Binder design against ribosomal RNA large subunit methyltransferase H

The target is ribosomal RNA large subunit methyltransferase H from Bacteria candidate phyla.

Target sequence: MNINIIQIGKTKASFIRDAEHEYMKRLRPYAKINVITIKDSEKGDIKRIKEEEGRSLSAALNKLPADSIVIALDENGREFTSPQLAGYIGKKIDIGLQNITFIIGGCYGLADFVLTSAELKLSFSKLTFTHELIRPFLYEQLYRCFTLIKGKKYHY

Starting minibinder: QDEPEEEESIEEMDRLLEEVEARIDEFRRELASGGGSDEDRDRLRDRLESLEMLLEIFKQYFDEFERRRRRRARRRRHQ

This is the structural model for those sequences.
């Protein structure tokens, strides 16, 4: 199982980077994690930044295997508990899907054309998270999901 | 800038930790009130568990960062 993560910009805070690396290590037994970091846009107004970042995200998506399911992180998306998300991912694994791709926008979020292209728009909370917290939260959620999926396969 | 200034980075770290702590407190209060549907409470409990795990890891690495900073500051004062 390959988990692809396409994100805008690098993590600036060192303790967040350390937490991300910790979860990447914990995820290694469950999935091959591929992280693609796209340079954030610093030019123009918010609309232009989102559009430019969106085009770069779409270009990166087009280079991935065609059978990848695309999940966009969006505060207005559907909320899942960890068991619900594990159920969703587990079903995709069961039907033989090899690639799941998460896309994470920059500080201003994802352009609408990127959101409409995703199979699922996922929200972690109705709470407003700062951009810096979304990534480590995603990794923690993925780790929890895979432990639940593996736990379901352990029964006698 | 390749590297942010340490003091700015510390302020940002503190702000992020306080945000996570405040949200955890909010979820704990919401659960204690007994309001909402069973599904709503399940979501809150699940989010609370995730935030608690993140906070624990963030604090671990933040404490390490602070210890390194304090050692450097002490050396410079004693020279």
């Amino acid at each position: 199982m390959n988990i692809n993560i396409i994100q805008i910009g690098k993590t600036k805070a060192s303790f967040i980077r350390d937490a991300e690396h910790e979860y990447m290590k914990r995820l290694r037994p469950y999935a091959k994690i591929n992280v693609i970091t796209i340079k954030d846009s610093e030019k123009g107004d918010i609309k232009r930044i989102k559009e430019e970042e969106g085009r770069s995200l779409s270009a990166a998506l087009n280079k991935l295997p065609a059978d990848s399911i695309v999940i966009a992180l969006d505060e207005n998306g559907r909320e899942f508990t960890s068991p619900q998300l594990a159920g969703y991912i587990g079903k995709k694994i069961d039907i033989g899907l090899q690639n799941i791709t998460f896309i994470i926008g920059g500080c201003y979020g994802l352009a609408d054309f990127v959101l409409t292209s995703a199979e699922l728009k996922l929200s972690f909370s109705k709470l407003t998270f700062t951009h810096e917290l979304i990534r480590p939260f995603l990794y923690e959620q993925l780790y929890r999901c895979f432990t639940l999926i593996k736990g379901k396969k352990y029964h006698y | 800038q390749d590297e942010p200034e340490e003091e700015e980075s510390i302020e940002e770290m503190d702000r992020l930790l306080e945000e996570v702590e405040a949200r955890i407190d909010e979820f704990r209060r919401e659960l204690a009130s007994g309001g909402g549907s069973d599904e709503d409470r399940d979501r809150l409990r699940d989010r609370l568990e995730s935030l608690e795990m993140l906070l624990e890891i963030f604090k671990q690495y933040f404490d390490e960062f602070e210890r390194r900073r304090r050692r450097r500051a002490r050396r410079r004062r004693h020279q």

All structures here are predicted, and every outcome is computed from their interfaces rather than measured.

1. Swapping Glu19Ile and Ser50Gly in the starting binder is predicted to be very harmful. In the parent, Glu19 rests against target Leu133, while Ser50 touches target Phe137 and hydrogen-bonds to Glu140 and Gln141. The variant has no reliable placement. Glycine removes the hydroxyl and may loosen the second helix, though either swap could be responsible.

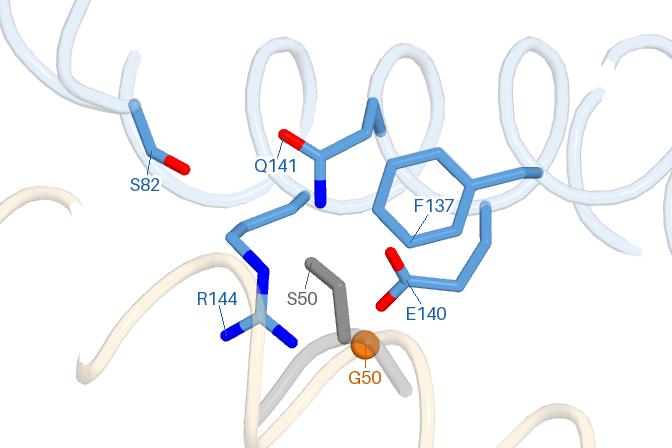
Ser50Gly near target Phe137, Glu140 and Gln141, with the old side chain gray, the new one orange and target residues blue. These views use one predicted model apiece and draw its polar contacts as dashes; the discussion ignores those that don't recur across predictions.

2. With Leu54Gln alone, predicted affinity falls sharply. The binder's leucine sits among target Tyr23, Pro136, Phe137 and Glu140, and with glutamine no dependable complex emerges. This largely nonpolar site probably suits a hydrocarbon better than an amide that needs hydrogen-bond partners.

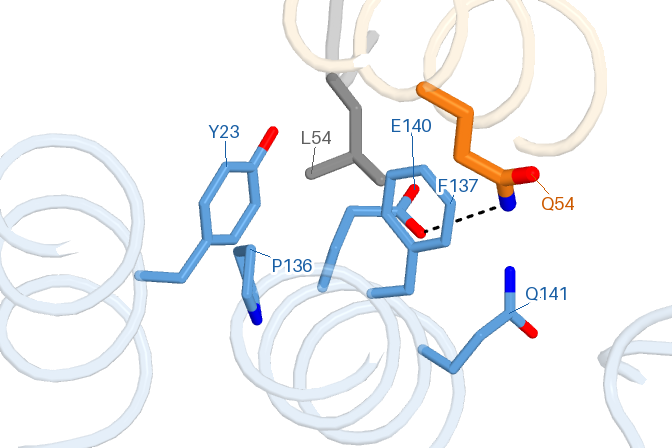
Leu54Gln with target Tyr23, Pro136, Phe137 and Glu140.

3. The variant with Arg43Ile and Phe58Lys scores below the parent. Binder Arg43 forms a salt bridge with target Glu79, and binder Phe58 lies against target Phe15, Ile16, Ala19, Leu133 and Pro136. After the swaps, the binding position is uncertain. Putting a charge in that hydrophobic patch is the likelier cost, but the two are not separated.

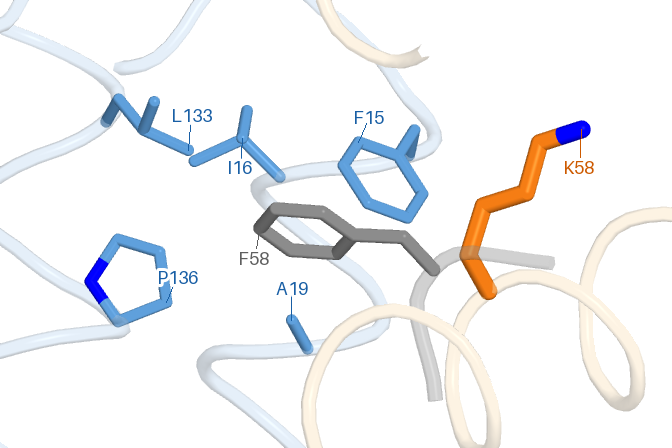
Phe58Lys with target Phe15, Ile16, Ala19, Leu133 and Pro136.

4. Leu16Phe with Arg47Lys comes out ahead in the prediction and becomes the parent. On the first helix, Phe16 keeps the leucine's contacts with target Phe15, Ile16 and Leu133 and also reaches Glu132. On the second, Lys47 retains the hydrogen bond to the backbone of target Phe80, trading the one to Phe124 for a bond to Gln141. Binder Glu26 and Phe27 also gain contacts around target Leu127. The broader ring and slimmer cation may both fit better, but neither can be credited alone.

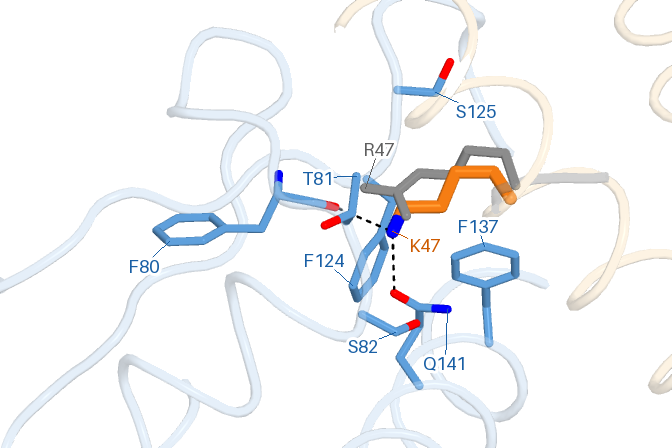
Arg47Lys with target Phe80, Phe124, Phe137 and Gln141.

5. Ser50Leu is computed to be strongly unfavorable. In this parent, the serine hydrogen-bonds to target Glu140, Gln141 and Arg144. Leucine cannot make those bonds, and the binder adopts a different pose, with Leu50 against target Phe124 and Phe137. The site appears to want something small and polar.

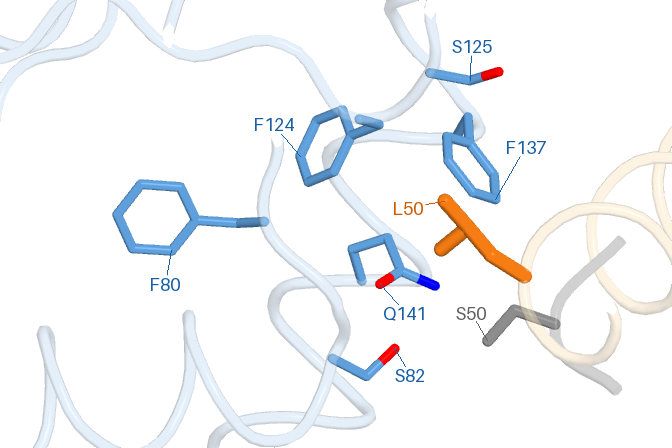
Ser50Leu with target Phe124, Phe137 and Gln141, the old binder laid onto the new pose.

6. Together, Phe27Ile and Leu54Val score far below the parent. Ile27 fails to hold the ring's contacts with target Ser125, Leu127 and Phe129, and Val54 keeps target Phe137 and Glu140 but loses Tyr23 and Pro136. The binder shifts, taking its Phe16 off target Phe15, Ile16 and Glu132. Both smaller side chains may lack the necessary reach.

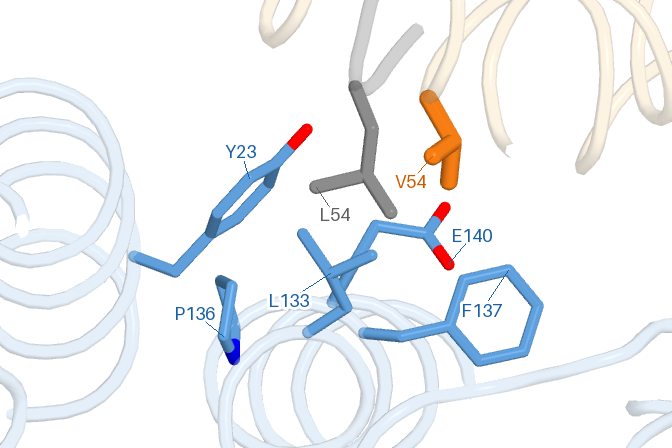
Leu54Val with target Tyr23, Pro136, Phe137 and Glu140.

7. Predicted affinity falls steeply with Met13Leu and Leu54Met. Leu13 touches target Phe15 as methionine does, but Met54 keeps only Phe137 of the leucine's target partners. The binder again slips, displacing its Phe16. This suggests that position 54 needs leucine's branched shape as well as its hydrophobicity, although the swap at 13 may contribute.

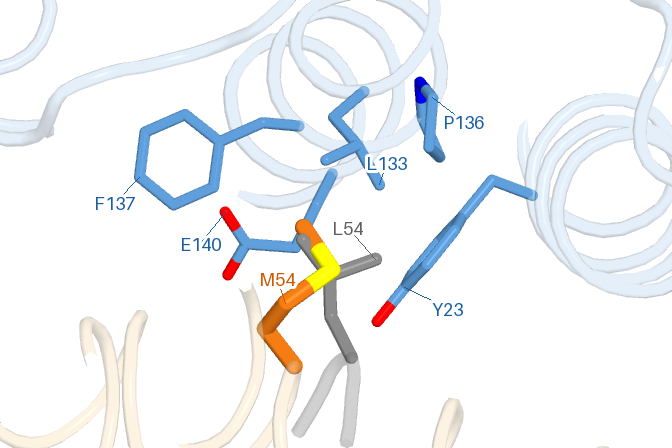
Leu54Met with target Tyr23, Pro136, Phe137 and Glu140.

8. The pair Val20Arg and Met53Ile comes out far behind in the prediction. Binder Val20 only grazes target Leu133, and binder Met53 just brushes target Tyr23 and Glu140, yet the variant finds no convincing pose. Such light contacts do not explain the loss, though a long, charged arginine could be hard to accommodate beside Leu133.

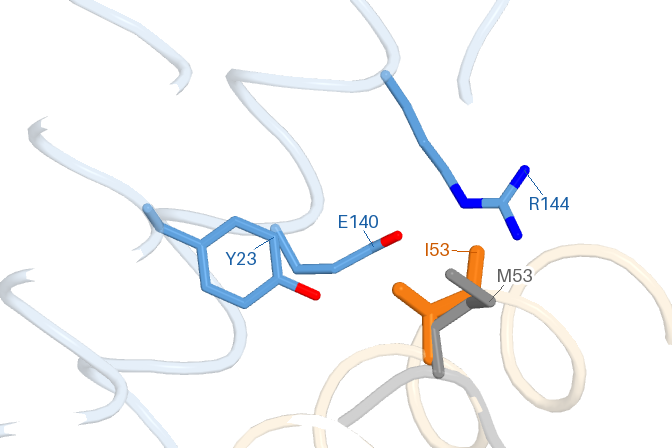
Met53Ile with target Tyr23, Glu140 and Arg144, the variant laid onto the earlier design's pose.

9. Glu49Trp is predicted to be harmless, with no real gain, so the parent stays. The glutamate's salt bridge to target Arg144 gives way to tryptophan lying against the same residue, and a few contacts elsewhere lapse. Aromatic rings often pair well with arginine, which may offset the lost charge attraction.

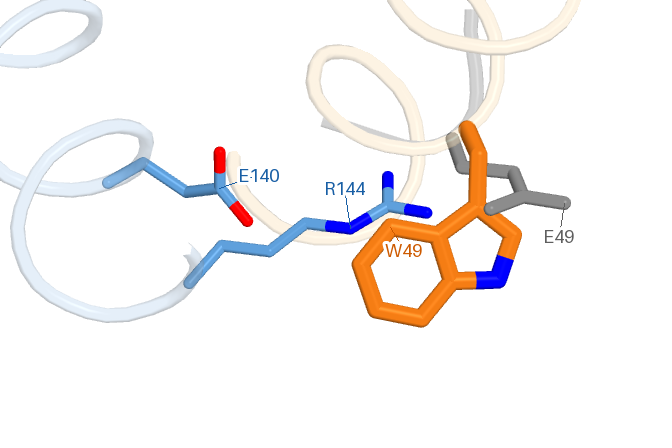
Glu49Trp with target Glu140 and Arg144.

10. Combining Leu51Tyr and Phe62Trp is computed to be highly unfavorable. In the parent, Leu51 sits against target Phe137, while Phe62 only skims target Phe15. No trustworthy arrangement is found for the variant. Both swaps add bulk, and crowding near Phe137 is a plausible but unproven cause.

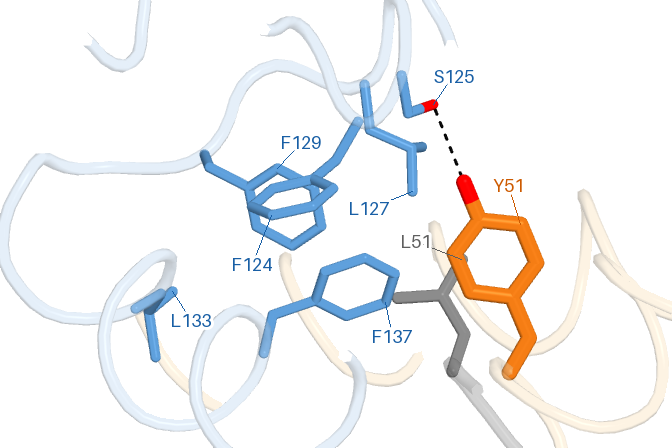
Leu51Tyr with target Leu127, Phe129 and Phe137.

11. Ser9Ala scores well below the parent, by a large margin. The serine makes only glancing contact with target Ser14, whereas alanine settles against target Phe15. The binder moves, and its Phe16 loses target Phe15 and Glu132. The serine's own contact cannot account for this; it may instead help to cap the start of the first helix.

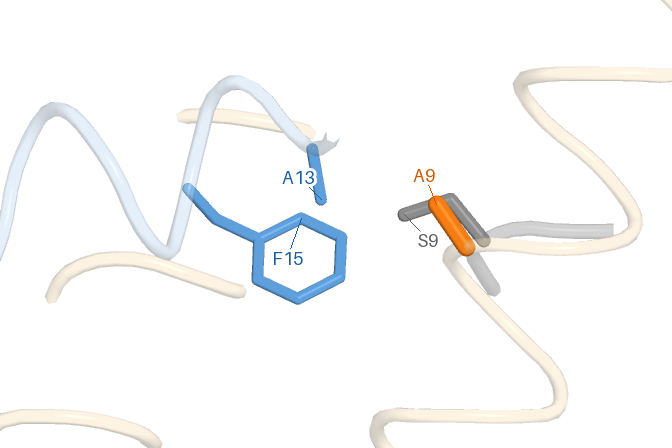
Ser9Ala with target Ala13 and Phe15, the old binder laid onto the new pose.

12. Glu26His plus Ser50His is predicted to be very harmful. His26 lets go of target Leu127. His50 hydrogen-bonds to target Ser82, Glu140 and Gln141 and touches more of the surface than serine does, but binder Phe27 loses target Ser125 and Phe129. Polarity may not suffice at position 50 if the side chain is bulky, though the swap at 26 could share the blame.

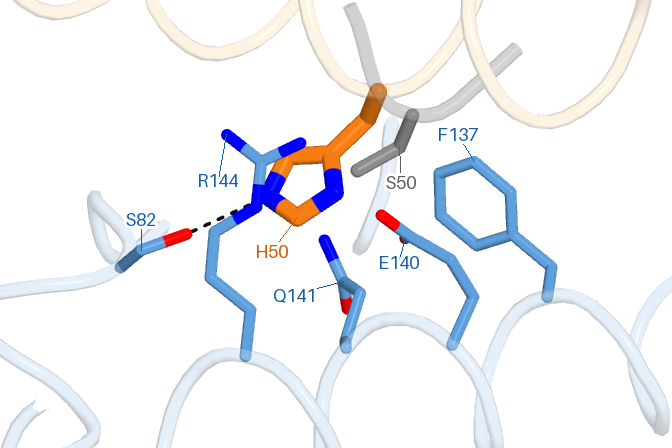
Ser50His with target Ser82, Phe137, Glu140, Gln141 and Arg144.

13. With Glu49Tyr and Phe58Trp, predicted affinity falls a long way. Tyr49 replaces the salt bridge by leaning on target Arg144, while Trp58 gains target Ile16 but loses Leu133. The pose shifts and binder Phe16 is dislodged. Since position 49 tolerates tryptophan, an oversized ring at 58 is the more likely cause.

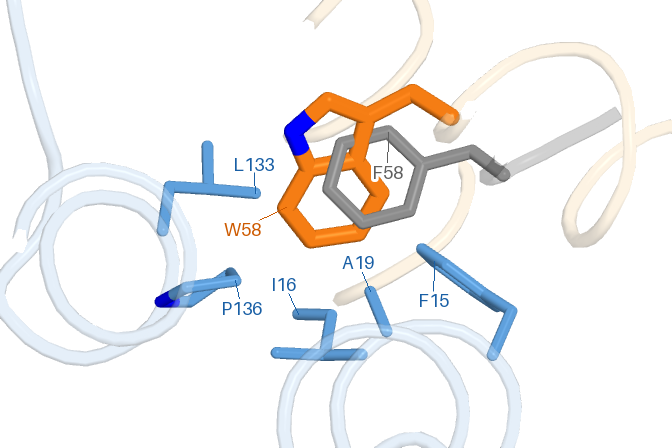
Phe58Trp with target Phe15, Ile16, Ala19, Leu133 and Pro136.

14. The variant carrying Phe27Val and Leu54Arg finishes far behind in the prediction. Val27 has no lasting hold on the target. Arg54 forms a salt bridge with target Glu140 but gives up Tyr23 and Pro136, and the binder shifts, again displacing its Phe16. The new charge pair apparently cannot make up for the nonpolar contacts lost at both positions.

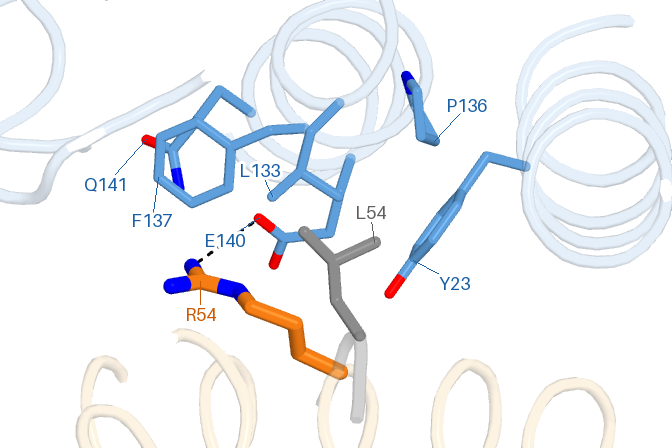
Leu54Arg with target Tyr23, Pro136, Phe137 and Glu140.

15. Arg43Ile with Arg68Gln is predicted to be helpful, and this variant becomes the parent. Ile43 still touches target Glu79 but drops the salt bridge and the contacts with Phe80 and Thr81. Gln68 loses the arginine's faint contact with target Asp18. These changes do not explain the gain. They do suggest that the Glu79 bridge is dispensable and that Phe58Lys caused the loss in variant 3.

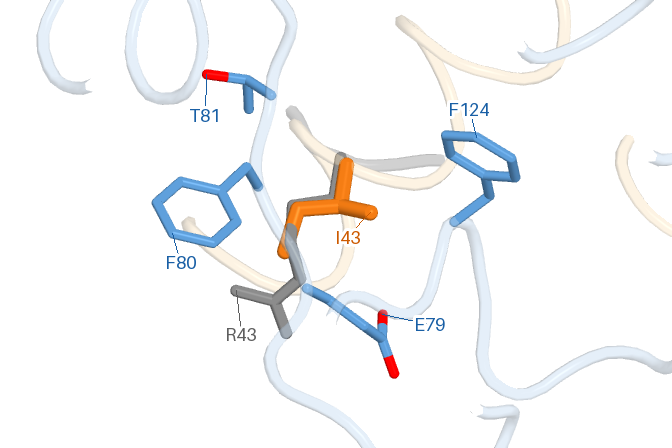
Arg43Ile with target Glu79, Phe80 and Thr81.

16. Met13Phe is computed to be severely unfavorable. The new ring keeps methionine's contact with target Phe15 and adds Leu133, but the binder slides, and its Phe16 leaves target Phe15, Ile16 and Glu132 for Phe129. The ring at 13 may compete for the patch that Phe16 occupies.

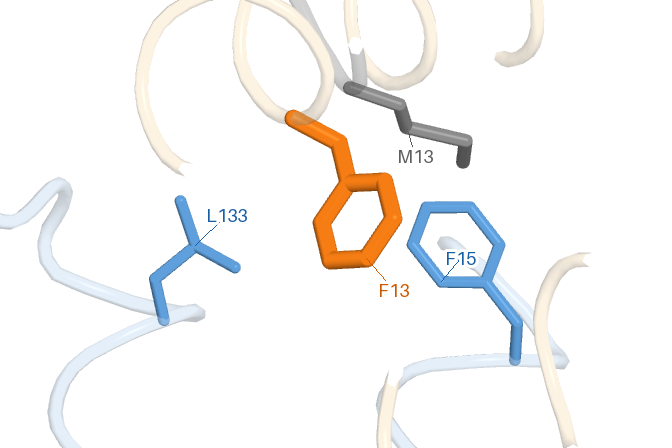
Met13Phe with target Phe15 and Leu133, the old binder laid onto the new pose.

17. Arg23Glu leaves predicted affinity about level, and the parent is kept. The binder's arginine donates a hydrogen bond to the backbone of target Thr128, while glutamate only brushes target Leu127, Thr128 and Phe129. That bond seems to add little, and the position tolerates either charge.

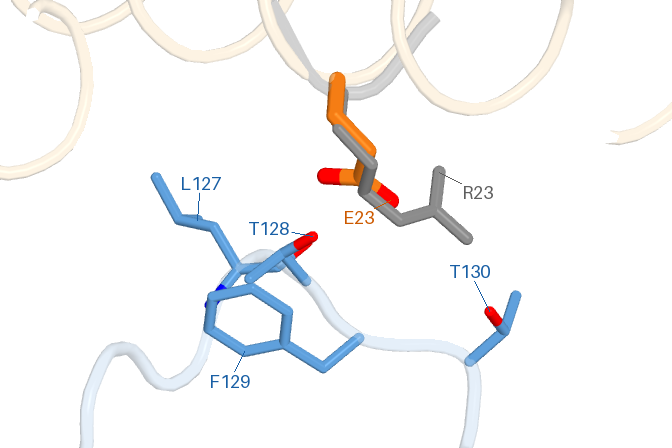
Arg23Glu with target Leu127, Thr128 and Phe129.

18. Lys47Asp and Ser50Asp together score far below the parent. Asp47 retains only target Phe137, losing Phe124 and the hydrogen bonds to Phe80 and Gln141. Asp50 gains a salt bridge to target Arg144, but loses serine's hydrogen bonds and sits near the negative charge of Glu140. Missing donors and charge repulsion probably outweigh the new bridge.

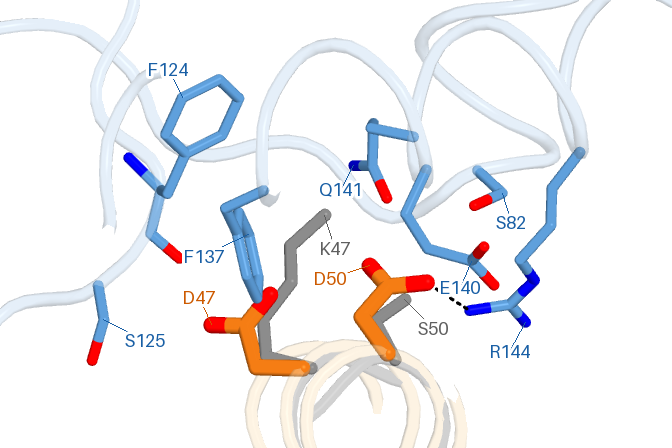
Lys47Asp and Ser50Asp with target Phe124, Phe137, Glu140, Gln141 and Arg144.

19. Predicted affinity rises with Tyr61Leu, which is carried forward. Leucine keeps the tyrosine's contacts with target Phe15, Asp18 and Ala19 and gives up the hydrogen bond to Glu22. On the first helix, binder Glu12 gains a hydrogen bond to the backbone of target Phe15, and binder Arg15 forms a salt bridge with target Glu132. A few contacts lapse, including binder Ser50's bond to target Glu140. The smaller side chain may let both helices seat better.

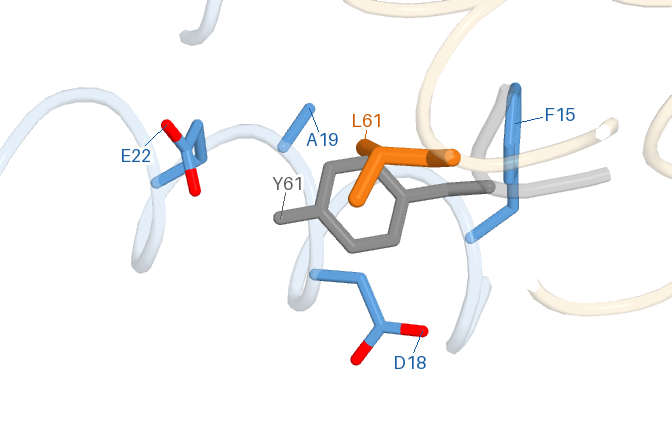
Tyr61Leu with target Phe15, Asp18, Ala19 and Glu22.

The best design overall is variant 19, carrying Leu16Phe, Arg43Ile, Arg47Lys, Tyr61Leu and Arg68Gln. It scores far above the starting binder in the prediction, and its interface is modelled with confidence.

Final sequence: QDEPEEEESIEEMDRFLEEVEARIDEFRRELASGGGSDEDRDILRDKLESLEMLLEIFKQLFDEFERQRRRRARRRRHQ

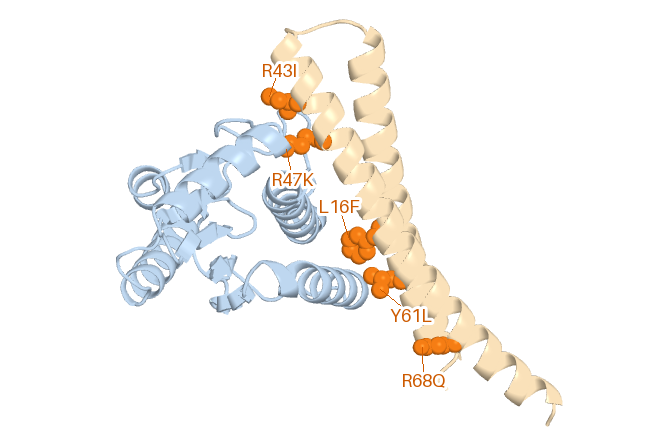
The whole final complex, with the target pale blue, the binder pale orange and side chains that differ from the start as orange spheres.

The predictions favor two helices with closely fitted hydrophobic side chains. Binder Phe16, Phe58 and Leu61 gather around target Phe15, and binder Leu54 meets target Tyr23 and Pro136. Leucine is preferred to every alternative tried at 54, and to tyrosine at 61. Binder Phe27, against target Leu127, and binder Leu51, against target Phe129 and Phe137, also look worth keeping, although they and Phe58 are changed only in paired swaps.

Near target Phe80 and Gln141, the predictions favor hydrogen-bond donors: a long, positive lysine at binder position 47 and a small, neutral serine at 50. Binder positions 23, 43 and 49 are more forgiving, and the salt bridges to target Glu79 and Arg144 made by the latter two appear optional.

The changes to avoid, by these predictions, are polar or charged groups at binder positions 54 and 58, extra bulk at 13, 50 and 58, acids at 47 and 50, and alanine in place of Ser9. A new local contact is a poor trade when the pose shifts, and binder Phe16 leaving target Phe15 is the recurring sign of that.